A methionine sits among polar neighbours on a long helix of the target, a sigma-70 family RNA polymerase sigma factor from Clostridium. It marks the middle of a site that runs from the basic N-terminus to a cluster of aromatic side chains.

Target sequence: MSSRIKDKKIENIVSMYYADMQNAEAYESKVRYYNENKHRMKRDFTKEIQDIKEIVSEIRFKNKHLEEIINSLAPEEKKYVELKYKCKFSVTQIEDKMYIKDRSYYRIRKKILNHLDSALYLN

Starting binder: MSEDEEEEEEELLRELEKAQAELERAQRALIRAIYRTDDPSSYKPPVRAVFRARRAVMEMEYILLQ

The predicted pose of the binder on its target:
């Protein structure tokens, strides 16, 4: 597997992780909304809410290992990962928000991709 | 790596990027549906779209690993 393919796969894995976490948070917010407003609902959604809870449980279970890896990153690296893969900011936007320029940007990117490669055993 | 092998790799990478972009679009649509509506049954079409898009990405990644 070429370095470019491996890097792209790692980037997709991190992006999917944040999408999964955002989905889980949105679903949990809706479960709380339904629980607080049961008396105001047009019908009983108990079955649907139970299905949603199971979806959330599966999302969090399958993403546990990656969550631990990401949580182990240094603060600067966590900020980069969130800005790049969660928020989808451009290089220029990330440089502005982190107060860095190209040299630091690509050094941080390479360090993170190497760390994730090792932690995910993609070699 | 031969020039032909490099061109094949570039094409596969473009297909993967296309599949990932579709997944990201489907994910955004699902998030909007979850927050916008009170009826959980309205999540079913966007959930199915995300499932299909994830499968497409996984299939492309599997091909690239061969």
């Amino acid at each position: 597997m070429s370095s470019r393919i491996k890097d792209k796969k790692i980037e997709n894995i991190v992006s999917m992780y944040y999408a999964d976490m955002q989905n889980a948070e949105a679903y949990e917010s809706k479960v709380r909304y339904y629980n607080e407003n049961k008396h105001r609902m047009k019908r009983d959604f108990t079955k649907e809410i139970q299905d949603i809870k199971e979806i959330v449980s599966e999302i969090r279970f399958k993403n546990k290992h990656l969550e631990e890896i990401i949580n182990s990153l240094a603060p600067e690296e966590k900020k980069y990962v969130e800005l790049k893969y969660k928020c989808k900011f451009s290089v220029t936007q990330i440089e502005d928000k982190m107060y860095i320029k190209d040299r630091s940007y690509y050094r941080i990117r390479k360090k993170i991709l190497n760390h994730l490669d090792s932690a995910l055993y993609l070699n | 790596m031969s020039e032909d092998e490099e061109e094949e790799e570039e094409e596969l990478l473009r297909e993967l990027e296309k599949a990932q972009a579709e997944l990201e679009r489907a994910q955004r649509a699902l998030i909007r549906a979850i927050y916008r509506t009170d009826d959980p049954s309205s999540y079913k079409p966007p959930v199915r779209a995300v499932f299909r898009a994830r499968r497409a990405v996984m299939e492309m990644e599997y091909i690239l690993l061969q």

The binder has 66 residues, forming two helices joined by a loop. Its first helix follows the target's helix past that methionine, M16, and its second returns to the target's N-terminus. All structures and outcomes here are a model's predictions, unverified by measurement. Each variant is made from the best design so far, called the parent.

## Variant 1

Do Q20A and E61L together make the binder less effective?

Result: Yes, predicted binding is weaker. In the first helix, alanine gives up most of glutamine's contact with target N12. In the second, leucine settles against target K9. Polar links to target K88 and N23 also disappear, although a salt bridge to target K8 forms. Neither change can be blamed alone, and the parent stays.

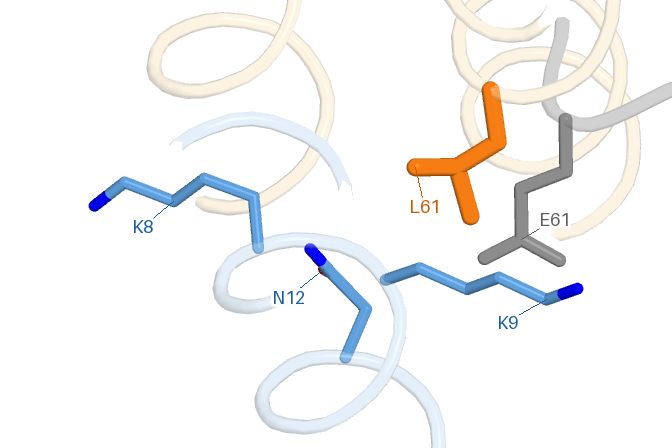
E61L beside target K8, K9 and N12, with the old side chain gray, the new one orange and target residues blue. Throughout, dashed lines are the polar contacts of just the one model drawn; the text counts only contacts that most of the models share.

## Variant 2

If E24T and I31S were the only differences from the parent, would binding remain the same?

Result: No, it is predicted to fall sharply. In the parent's first helix, E24 pairs with target K88, and I31 rests on target Q22 and N23. The variant has no reliable placement, perhaps because a charge and a packing surface go at once. Both changes are dropped.

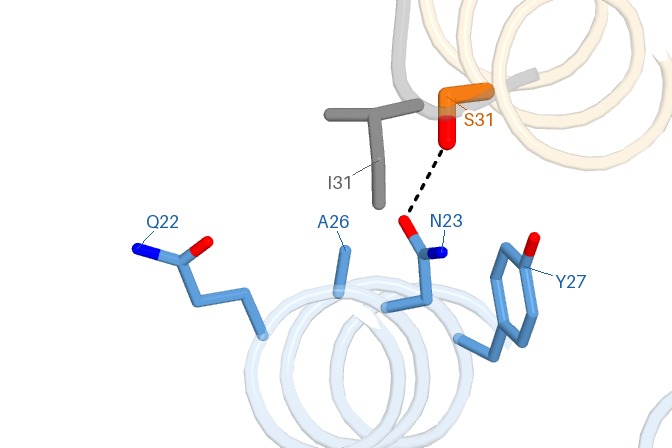
I31S with target Q22, N23, A26 and Y27.

## Variant 3

Does the pair L30A and V57I help, hurt or leave things alone?

Result: It hurts predicted binding badly and is discarded. Binder L30, in the first helix, only grazes target N23 and Y27, and V57, in the second, has no consistent target contact. Those contacts do not explain why the variant cannot be placed with confidence.

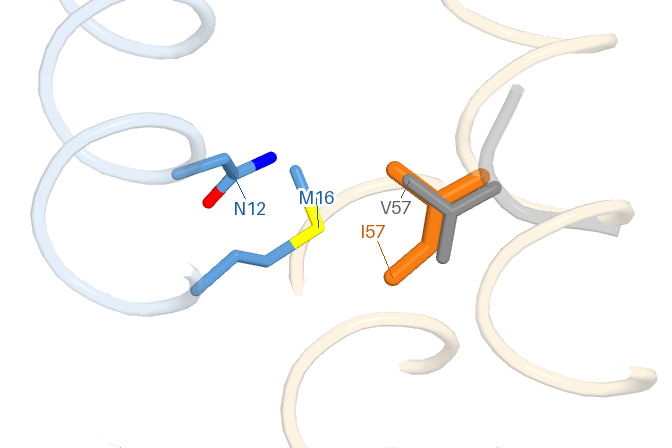
V57I with target N12 and M16.

## Variant 4

What would you predict I31G does to target engagement?

Result: Probably weaker engagement, so I31 stays. Glycine's backbone hydrogen bonds to target N23, but no side chain remains to cover target Q22 and N23. Lost packing and glycine's tendency to loosen helices may outweigh new polar links to target K8 and D20.

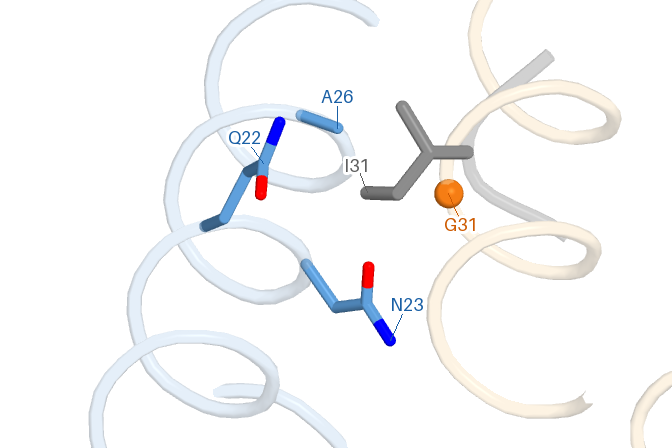
I31G with target Q22, N23 and A26.

## Variant 5

How would you characterise the effect of E17R?

Result: Neutral, with predicted binding about the same. In the first helix, glutamate lies against target K8, whereas arginine only brushes target K8 and N12. The binder shifts and trades contacts around the target's N-terminus, which may compensate. The parent keeps E17.

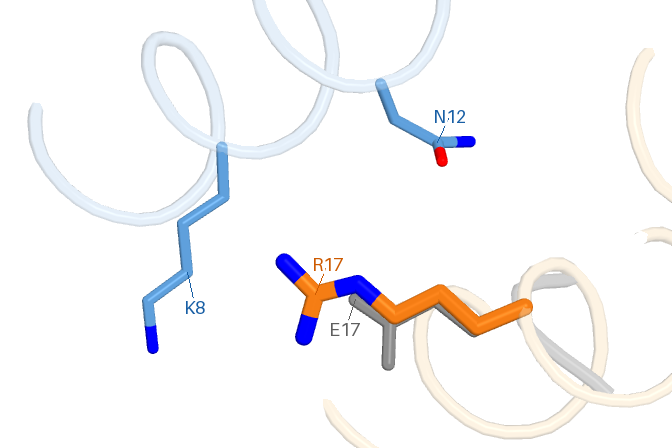
E17R with target K8 and N12, the old binder laid onto the new pose.

## Variant 6

Do E24D and I31T render the binder less effective?

Result: Yes, it is less effective in the model, and neither is kept. Threonine exchanges isoleucine's packing for a hydrogen bond to target N23. Aspartate retains glutamate's charge but loses the salt bridge to target K88, plausibly because it is shorter. Either change could be responsible.

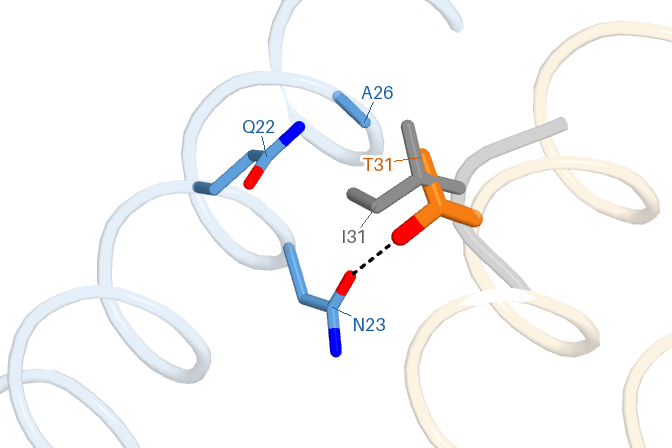
I31T with target Q22, N23 and A26.

## Variant 7

With only E24A and D39E changed, would binding remain the same?

Result: No, it is expected to increase. Alanine surrenders the salt bridge to target K88 and skims target M16. In the binder's loop, D39 lay against target F45, while the longer glutamate pairs with target R43, despite nearing the like charge of target E48. Binder E17 and Q20 also gain polar links to target K8. The credit cannot be divided, and both changes enter the parent.

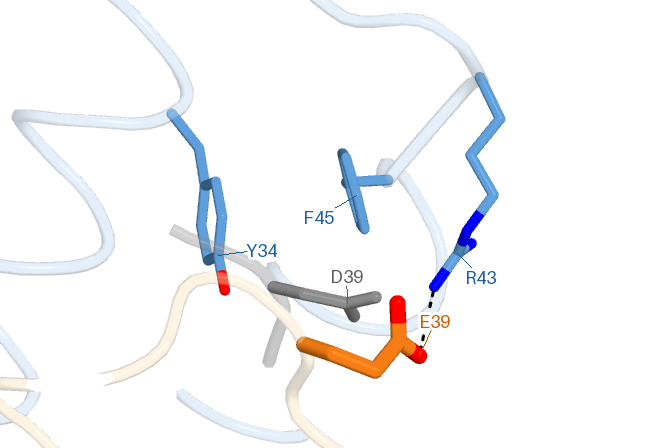
D39E with target Y34, R43 and F45.

## Variant 8

How would you rate E9I with I34V: helps, hurts or neutral?

Result: Hurts, with a large predicted loss and no dependable binding arrangement. In the parent, these residues hold opposite ends of the first helix: E9 hydrogen bonds to the backbone of target M1, and I34 nestles against target A26 and Y27. Disturbing both ends may be too much. The parent stands.

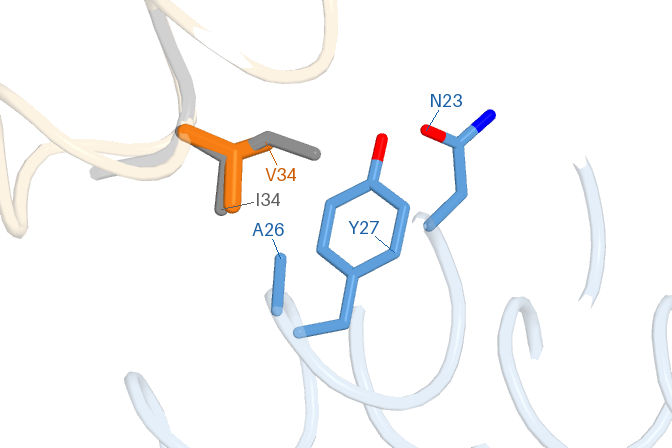
I34V with target N23, A26 and Y27, the variant laid onto the earlier design's pose.

## Variant 9

What follows for target engagement from L30P and E61K?

Result: Probably much weaker engagement, and both are rejected. The model finds no convincing complex. Proline could kink the first helix beside target N23 and Y27, while lysine puts a positive charge where binder E61 met target K9. Either could account for the loss.

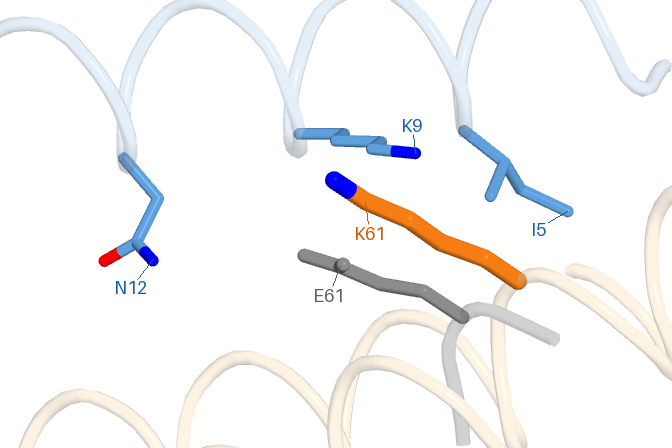
E61K with target I5, K9 and N12, the variant laid onto the earlier design's pose.

## Variant 10

How would you describe the effect of Q27R with V47T?

Result: Strongly unfavourable for predicted binding, with the placement left uncertain. Binder Q27, in the first helix, lies over target M16 and A19 and hydrogen bonds to target N23, a space that may not suit a long, charged arginine. Binder V47, in the second, lightly meets target Y27. Their effects are not separated, and neither change is kept.

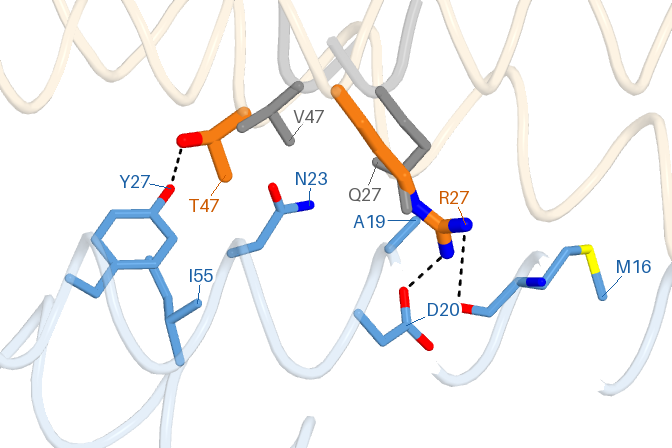
Q27R and V47T with target M16, A19, D20, N23, Y27 and I55.

## Variant 11

Does D38N make the binder less effective?

Result: No, it is predicted to be about equally effective. This loop residue keeps its packing against target Y33 and its backbone hydrogen bond to target Y34, and the amide adds hydrogen bonds to target K30 and Y33. Competition from water may make these worth little. The parent retains D38.

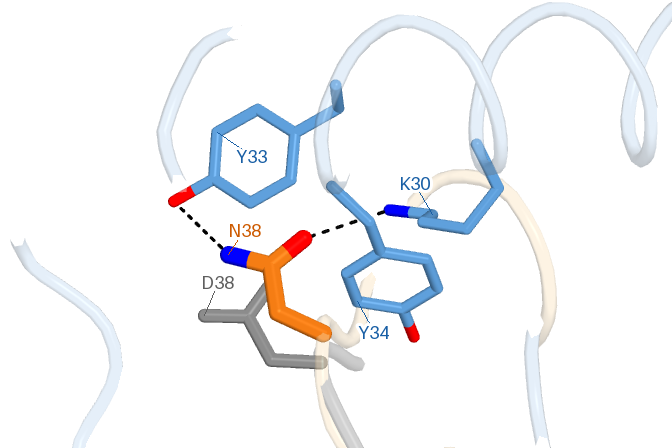
D38N with target K30, Y33 and Y34.

## Variant 12

If I31V were the only difference, would binding remain the same?

Result: Yes, computed binding is about the same, and I31 stays. In this parent, isoleucine only skims target A19, Q22 and N23, while valine sits against the latter two. Recalling glycine's result, a small branched side chain seems sufficient here.

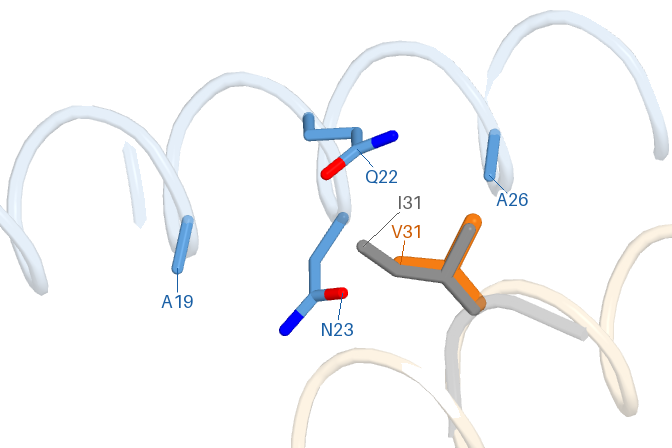
I31V with target A19, Q22, N23 and A26.

## Variant 13

Does L16V help, hurt or make no difference?

Result: It hurts predicted binding and is set aside. In the first helix, leucine lightly contacts target I5 and K8, whereas valine grazes target N12. The binder shifts, gaining contacts through E10 and Q20, but its L13 leaves target I5 and its E17 leaves target K8. Leucine may therefore help keep its neighbours aligned.

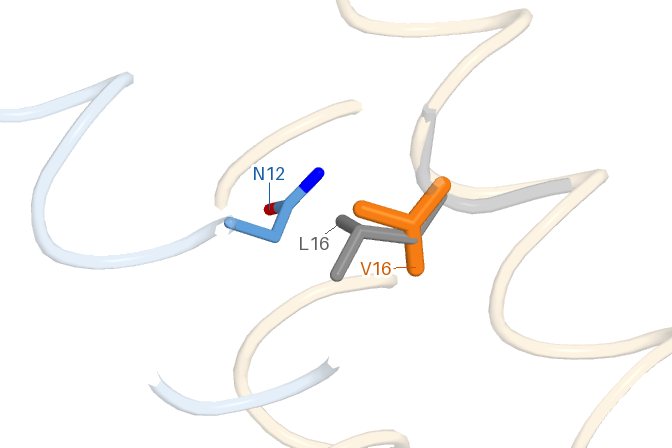
L16V with target N12, the old binder laid onto the new pose.

## Variant 14

What do you expect of target engagement after L13E and R54V?

Result: Probably far weaker engagement, with no trustworthy pose. Binder L13, in the first helix, covers target R4 and I5, and R54, in the second, pairs with target D20. Putting a charge on a hydrophobic contact and removing a salt bridge could each be costly. The parent is unchanged.

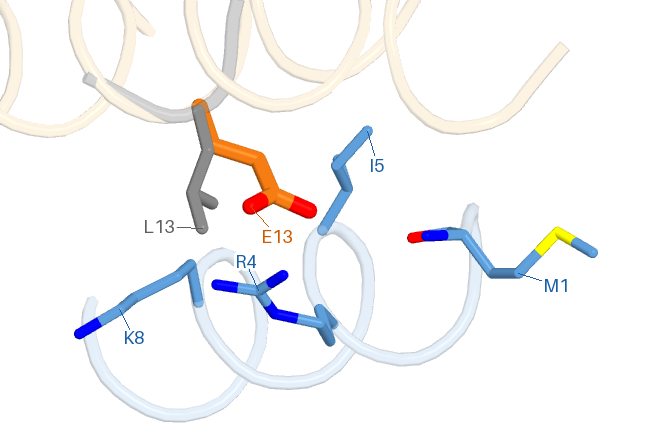
L13E with target M1, R4, I5 and K8, the variant laid onto the earlier design's pose.

## Variant 15

How would you characterise the effect of L23E?

Result: Favourable, as modelled binding improves. Midway along the first helix, glutamate preserves leucine's contact with target M16 and adds a hydrogen bond to target N12. Its carbon stem apparently supplies the packing while its tip finds a polar partner. A like-charge approach between binder R54 and target K62 also disappears. L23E joins the parent.

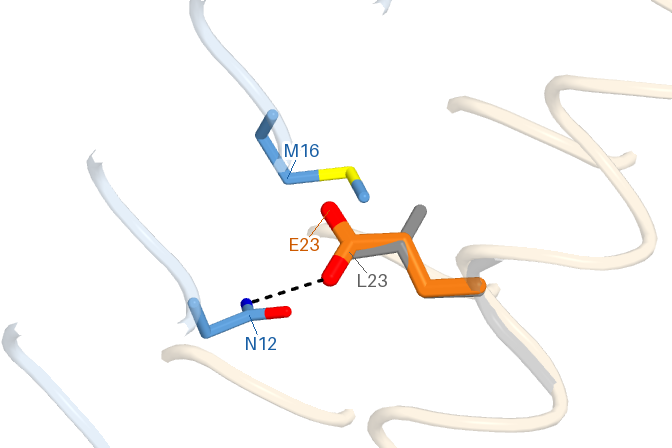
L23E with target N12 and M16.

## Variant 16

Does Q27S render the binder less effective?

Result: Yes, predicted binding weakens. Glutamine spans target M16 and A19 and hydrogen bonds to target N23, whereas serine makes only faint contact with the last two. It seems too short in this setting, and the parent keeps Q27.

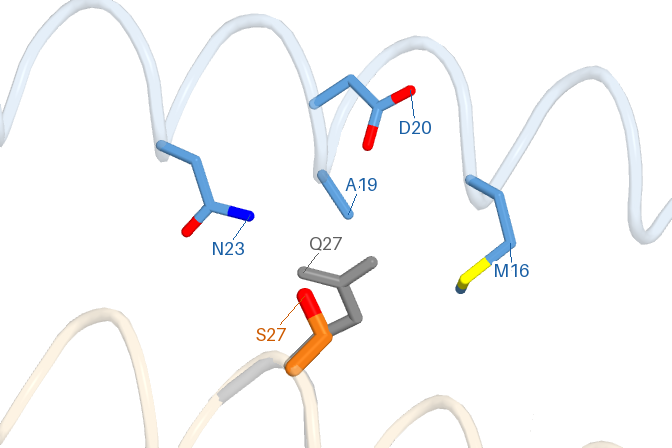
Q27S with target M16, A19, D20 and N23.

## Variant 17

If Q27S and I31T came together, would binding remain the same?

Result: No, it is predicted to increase, and this variant becomes the parent. Binder S27 and T31, one helical turn apart, both hydrogen bond to target N23. Binder T31 also rests on target Q22, and binder L30 closes onto target N23, although binder D38 loses a salt bridge to target K30. Compared with variant 16, I31T turns a loss into a gain. Yet it accompanied a loss in variant 6, so its value seems to depend on context, perhaps because two small neighbours allow a closer fit.

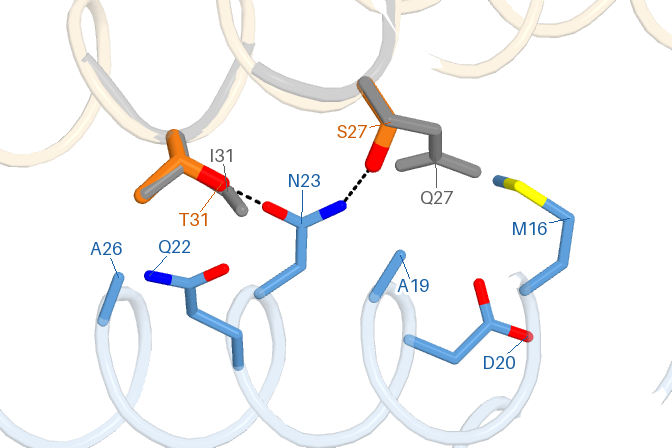
Q27S and I31T with target M16, A19, D20, Q22, N23 and A26.

## Variant 18

How would you rate A24Q: helps, hurts or neutral?

Result: Neutral for predicted binding, so A24 stays. Alanine scarcely reaches target M16, while glutamine hydrogen bonds to target K88, and binder D38 regains its salt bridge to target K30. The added contacts bring no clear benefit, suggesting that a link to target K88 is optional.

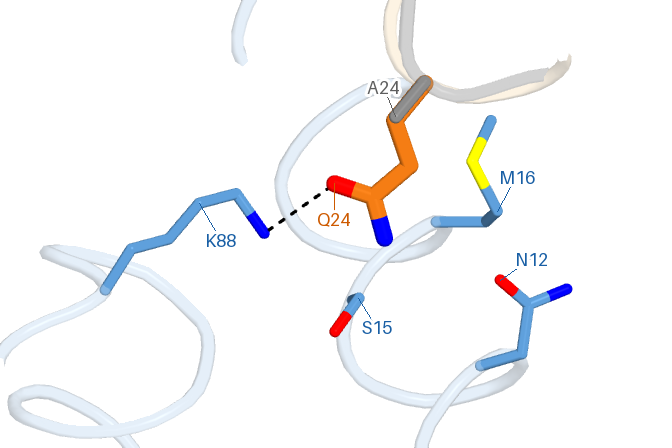
A24Q with target N12, S15, M16 and K88.

## What this target wants

The best design is variant 17, which carries L23E, E24A, Q27S, I31T and D39E. It is predicted to bind far better than the start, with a confidently modelled interface.

Final binder: MSEDEEEEEEELLRELEKAQAEEARASRALTRAIYRTDEPSSYKPPVRAVFRARRAVMEMEYILLQ

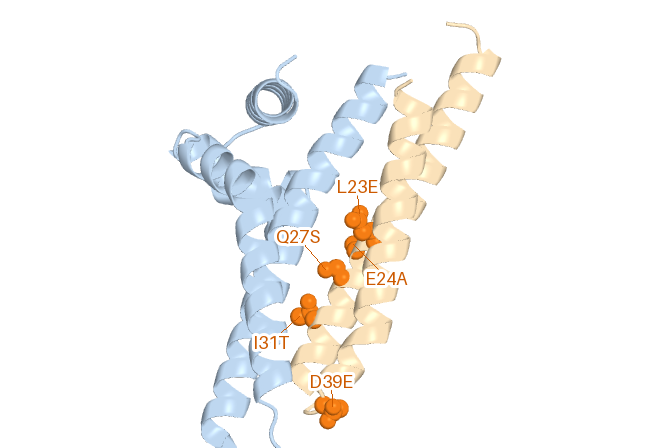
The whole final complex, with the target pale blue, the binder pale orange and side chains that differ from the start as orange spheres.

Near the target's N-terminus, the predictions favour binder leucines at 13, 16, 64 and 65 around target I5, with glutamates at 10 and 17 facing target R4 and K8. At the far end, binder I34, P40 and Y43 meet the target's aromatic cluster, and binder E39 reaches target R43. Several of these positions are never varied alone, or at all, so their roles are inferred from contacts.

In the middle, the predictions favour side chains that combine packing with hydrogen bonding. Binder Q20 lies against target N12, and binder E23 bonds to that asparagine while covering target M16. Binder S27 and T31 suit target N23 as a pair, with binder L30 alongside. Binder position 24 accepts alanine or glutamine.

The predictions disfavour glycine at binder position 31, valine at 16, and serine at 27 without threonine at 31. Paired changes also warn, less specifically, against proline within the first helix, charge at 13, and basic side chains at 27 or 61. Extra hydrogen bonds do not reliably improve predicted binding, so weigh each against the packing it preserves or displaces.